# Shaping a minibinder against Pedobacter hemoglobin

Our target is a hemoglobin from Pedobacter, possibly a single domain of it: MNLNLKITLPEDFKILCDLFQVTPEEIINKFINRVSFPFYYSRPDGNERWATLFFLNEISEGNPSVQAELPLHEPFMDALAEVVFKHLDIGNKNVEKAELAGRMVMKKWHKHILAERKK

We begin with this 87-residue minibinder: MSEDVRRKIRIIKEGIERLNLGSDEAVELLDKLLEEGPEFLRSALNFLMVVSNLFGLYFKSDDEEEKEIVAELIKIVREIRAELKRQ

Let's get to know the site. The binder lays helix 4 across a hydrophobic surface formed by target Y40, Y41, M77, A81 and F85, and reaches the target loops carrying P44, D45, D89 and I90. Binder helix 5 offers positive charges to target D78 and D89, while helix 2 touches target L53.

Every structure and binding outcome here comes from a prediction model, with nothing measured. We compare each mutant with the parent sequence, meaning the best design so far. Mutations are always in the binder.

## 1. L48->H

We start with L48->H, and predicted affinity is far lower. The leucine, on helix 4, rests against target Y41, A81 and F85, whereas the histidine mutant cannot be placed reliably. A polar ring is probably a poor match for this close, hydrophobic spot. We keep the starting sequence.

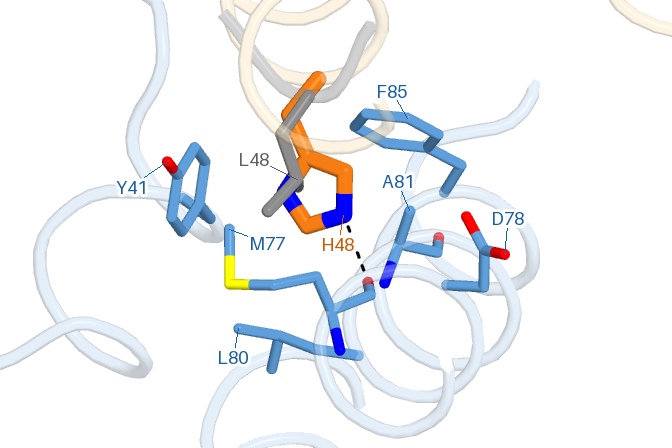
L48->H near target Y41, A81 and F85, with the old side chain in gray, the new one in orange and target residues in blue. The close-ups each come from a single predicted structure, whose polar contacts are dashed; the text counts only contacts that most of the models share.

## 2. A44->V, F47->Y, R81->E

Together, A44->V, F47->Y and R81->E score far below the parent sequence. Beforehand, binder A44 touches target E74 and M77, binder F47 meets target A81, and binder R81 pairs with target D78. Afterward, no dependable binding arrangement emerges. Glutamate facing aspartate could be repulsive, but we cannot separate the three effects.

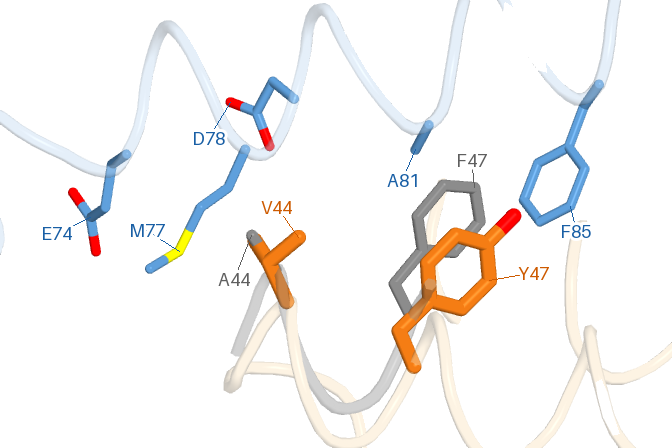
A44->V and F47->Y, shown with target E74, M77, D78, A81 and F85.

## 3. L48->G

With L48->G, the binder is predicted to bind more tightly. Glycine only grazes target Y41, A81 and F85, and some neighboring packing loosens. However, binder E25 gains a hydrogen bond to target Y40 and a salt bridge to target R49, and the backbone of binder A44 bonds to target E74. Removing the side chain may let the binder settle differently. This becomes the parent sequence.

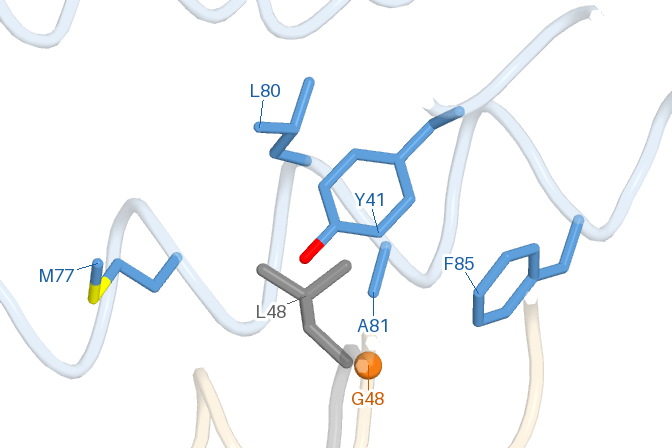
L48->G among target Y41, M77, A81 and F85.

## 4. Y58->F

Y58->F is computed to be unfavorable. Either ring, sitting late in helix 4, leans on target I90, and binder R81 even adds a salt bridge to target E74. The missing hydroxyl seems to matter, though the contacts don't tell us why. Tyrosine stays.

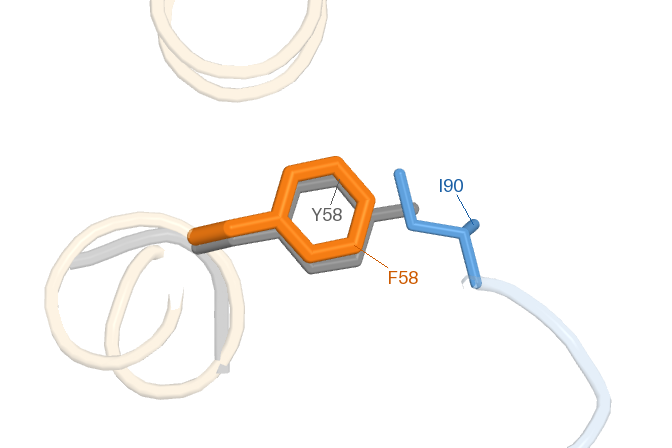
Y58->F beside target I90.

## 5. R81->Y

On helix 5, R81->Y leaves predicted affinity essentially unchanged. The arginine's salt bridge with target D78 gives way to a hydrogen bond and packing against that same aspartate. One interaction apparently compensates for the other, and we carry on with arginine.

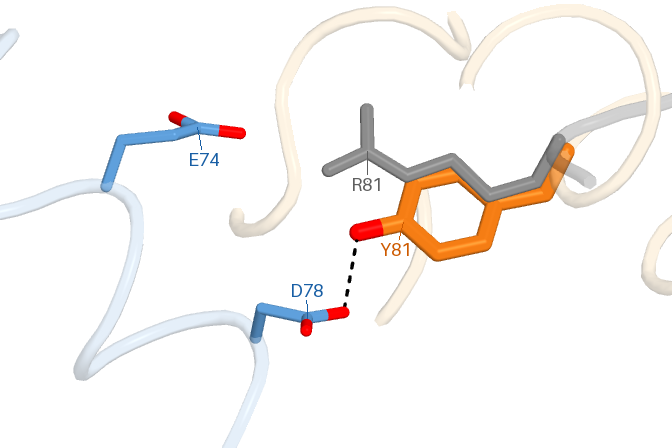
R81->Y with target E74 and D78.

## 6. E25->Y, M49->L, F59->Q

The combination E25->Y, M49->L and F59->Q is predicted to diminish binding sharply. In the parent sequence, binder E25 engages target Y40, R49 and L53, binder M49 touches target L56, and binder F59 nestles among target P44, D45, L88 and K93. The mutant's position is uncertain. Losing the ring between those loops is one possible cause, and we keep none of the three.

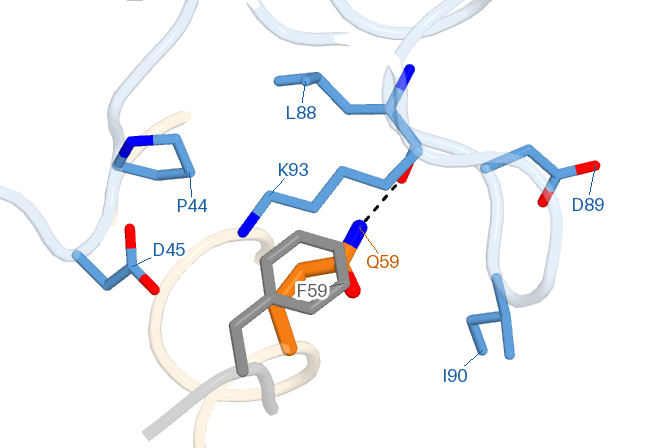
F59->Q near target P44, D45, L88 and K93.

## 7. R42->W, K60->R, A71->I

Now take R42->W, K60->R and A71->I, which together score far below the parent sequence. Binder R42, on helix 3, only brushes target E74, as binder A71, on helix 5, does target I90. Binder K60 lies against target D45. New bulk at these margins might interfere, but we have no trustworthy complex to inspect. We set this mutant aside.

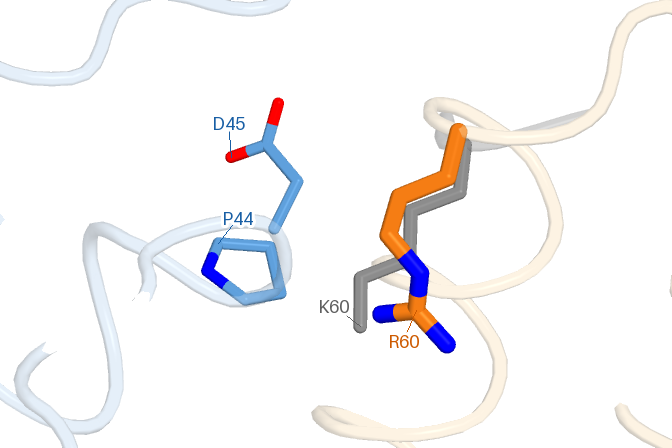
K60->R next to target P44 and D45.

## 8. L45->F, G56->I, K85->N

For L45->F, G56->I and K85->N, predicted affinity is much lower. Originally, binder L45 contacts target M77, binder G56 skims target P44 and D45, and binder K85 pairs with target D78. The mutant finds no convincing fit. Isoleucine may crowd the loop, or the lost charge may matter, but neither is tested alone. The parent sequence stands.

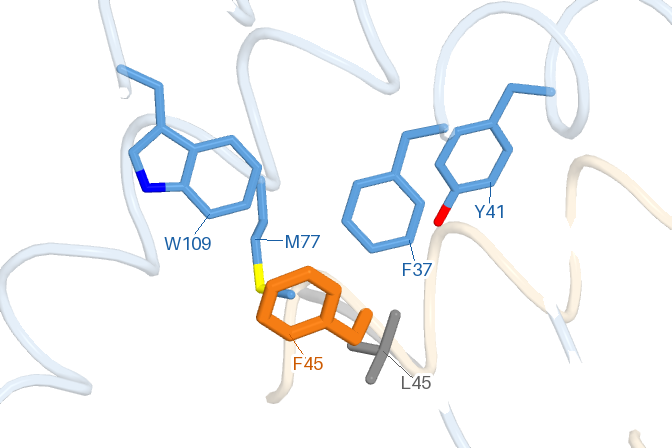
L45->F with target F37, Y41, M77 and W109, the mutant overlaid on the earlier design's pose.

## 9. A44->K, F55->Y, R78->K

A mutant carrying A44->K, F55->Y and R78->K is predicted to bind far more weakly. In the parent sequence, which we retain, binder A44 sits against target E74, M77 and D78. Binder F55 spans target P44, F85, L88 and D89, and binder R78 forms a salt bridge with that aspartate. A long lysine at 44 or a hydroxyl at 55 may not fit, though the mutant's placement is too doubtful to say.

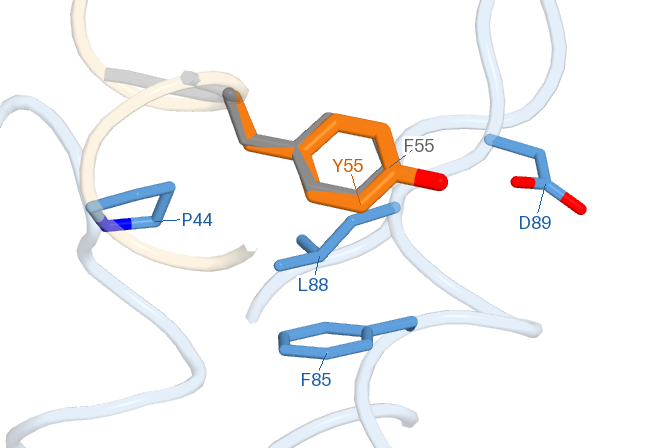
F55->Y with target P44, F85, L88 and D89, the mutant superimposed on the earlier design's pose.

## 10. E25->F, K60->G, K85->H

The set E25->F, K60->G and K85->H is computed to be strongly unfavorable. Binder position 25 loses its polar links to target Y40 and R49 and hardly reaches target L53. Binder positions 60 and 85 retain only faint contact with target D45 and D78, respectively, and binder F59 comes off target P44. These losses plausibly add up, and we drop the mutant.

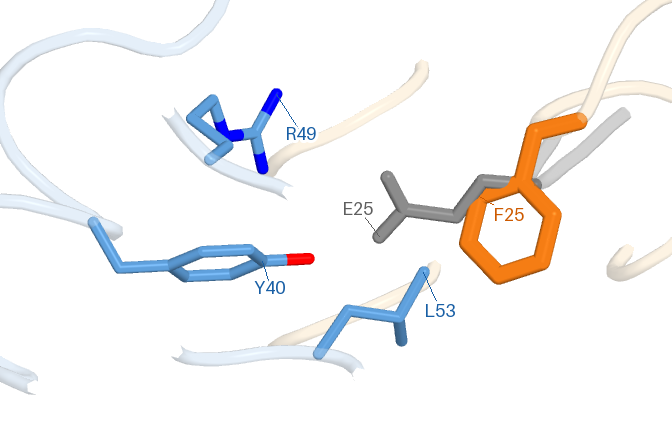
E25->F alongside target Y40, R49 and L53.

## 11. V51->W

V51->W, in the middle of helix 4, scores below the parent sequence. Valine touches target F85, while tryptophan also reaches target A81 and E82, and helix 5 gains salt bridges. Yet binder F55 loses target L88, and binder A44 shifts its packing from target D78 to E74. The ring may unsettle its neighbors, so added contact needn't mean a better design. Valine remains.

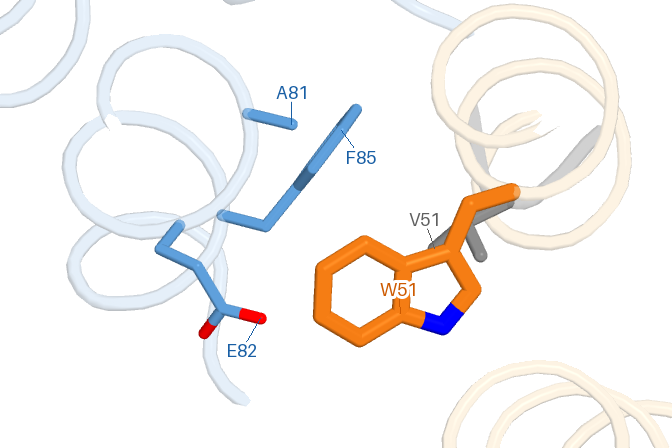
V51->W against target A81, E82 and F85.

## 12. E25->D, L45->F, F59->Y

Together, E25->D, L45->F and F59->Y are predicted to boost binding. Binder F45 keeps the leucine's contact with target M77 and extends to the rings of target H73 and W109. Binder Y59 stays against target D45 and K93, trading its packing on target P44 and L88 for hydrogen bonds to the backbone of target L88 and D89. The shorter binder D25 makes no lasting contact, while binder M49 regains target Y40.

Aromatic packing and a well-placed hydroxyl may outweigh what the glutamate offered, though no single mutation can take the credit. Notice that L45->F also appears in mutant 8, which suggests that its companions caused the trouble there. All three mutations enter the parent sequence.

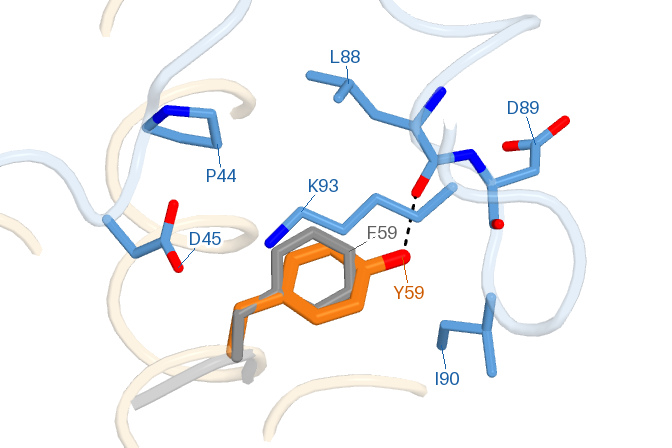
F59->Y among target D45, L88, D89 and K93.

## 13. S52->F

With S52->F, predicted affinity is lower. The serine fits against target Y41 and F85 and hydrogen-bonds to target R49. Phenylalanine spreads onto target Y40 and P44 but cannot make that bond. Meanwhile, binder F45 loses target H73 and W109, and binder K60 approaches the similarly charged target R49. A small polar residue seems better suited here, and we keep serine.

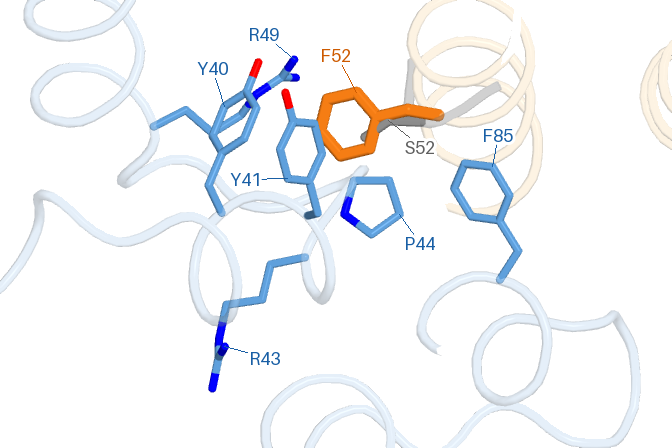
S52->F with target Y40, Y41, P44, R49 and F85.

## 14. F55->D

F55->D is predicted to diminish binding severely. The phenylalanine lies among target P44, F85, L88 and D89, and without it no reliable complex emerges. Aspartate removes a hydrophobic ring and would bring negative charge near target D89, both likely to be costly. The ring stays.

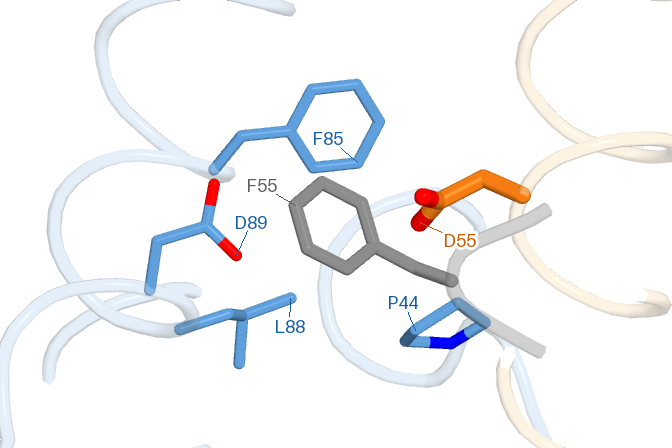
F55->D amid target P44, F85, L88 and D89.

## 15. A44->Y, Y58->L, K60->T

Combining A44->Y, Y58->L and K60->T is computed to be highly unfavorable. These replace the alanine against target E74, M77 and D78, the ring on target I90 and the lysine on target D45. Where the mutant would sit is unclear. Crowding at binder position 44 would fit mutants 2 and 9 too, but that position never changes alone. We stay with the parent sequence.

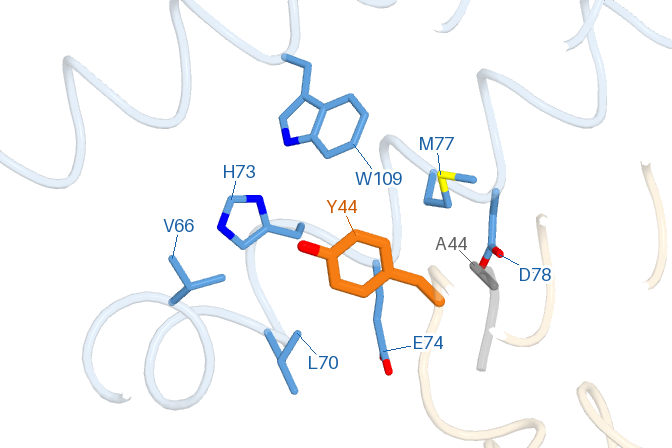
A44->Y near target H73, E74, M77 and D78.

## 16. N53->R

The N53->R mutant is predicted to bind much more weakly. The asparagine, on helix 4, scarcely meets target R49, whereas arginine puts a second positive charge close to it. Binder F45 also moves from target H73 and W109 to target I59 and L70. Repulsion may be displacing the helix, and we keep asparagine.

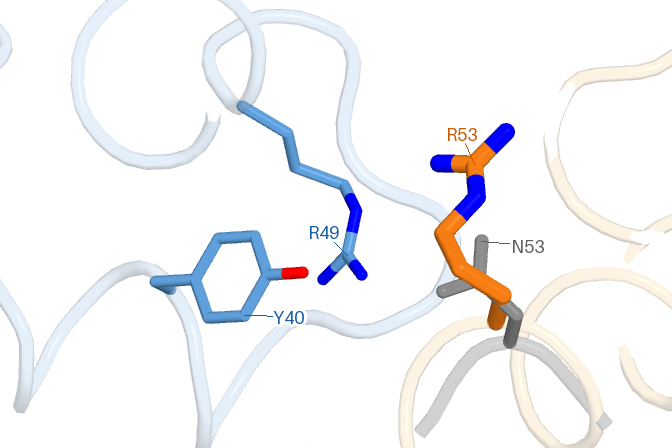
N53->R beside target Y40 and R49.

## 17. V51->F

V51->F scores far below the parent sequence. Both side chains rest on target F85, so the contacts leave the drop unexplained. Taken with V51->W, this suggests that compact valine suits the position better than an aromatic ring. Size alone cannot be the reason, since the larger tryptophan costs less, albeit in an earlier parent sequence. We retain valine.

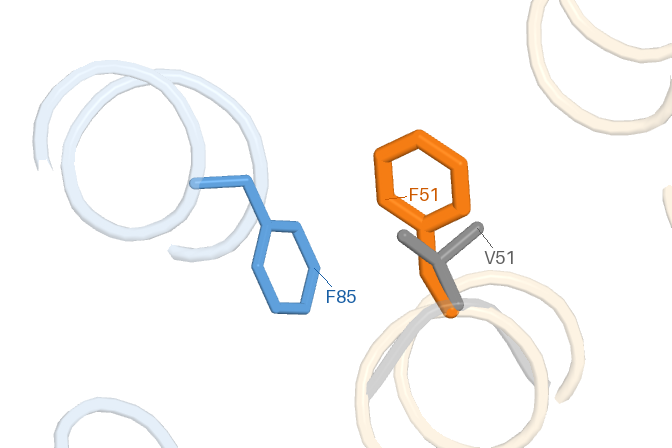
V51->F next to target F85.

## What this target wants from a binder

Our best design is mutant 12, which carries L48->G along with E25->D, L45->F and F59->Y. Its predicted affinity is far higher than that of the starting design, and its interface is modelled with confidence.

Here is its sequence: MSEDVRRKIRIIKEGIERLNLGSDDAVELLDKLLEEGPEFLRSAFNFGMVVSNLFGLYYKSDDEEEKEIVAELIKIVREIRAELKRQ

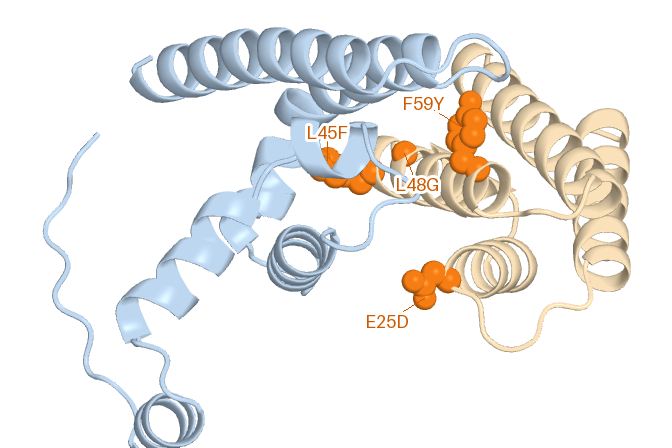
The whole final complex, with the target in pale blue, the binder in pale orange and side chains that differ from the start as orange spheres.

So what should you take away? The predictions favor a helix 4 with small residues at its center: glycine at 48, valine at 51 against target F85, and serine at 52 bonding to target R49.

On either side of that center, they favor aromatic rings. Binder F55 covers target P44, F85 and L88, and tyrosine is preferred to phenylalanine at binder position 58, by target I90. Binder F45 reaches target H73, M77 and W109, while binder Y59 bonds to the backbone of target L88 and D89, although those two are supported only as part of a group.

Along helix 5, the favored design sets R78, R81 and K85 against target D89 and D78, with tyrosine about as good at binder position 81.

The predictions argue against histidine at binder position 48, aromatic rings at 51 or 52, negative charge at 55 and positive charge at 53. More tentatively, because the evidence comes from combined mutations, they also favor keeping binder A44 and G56 small.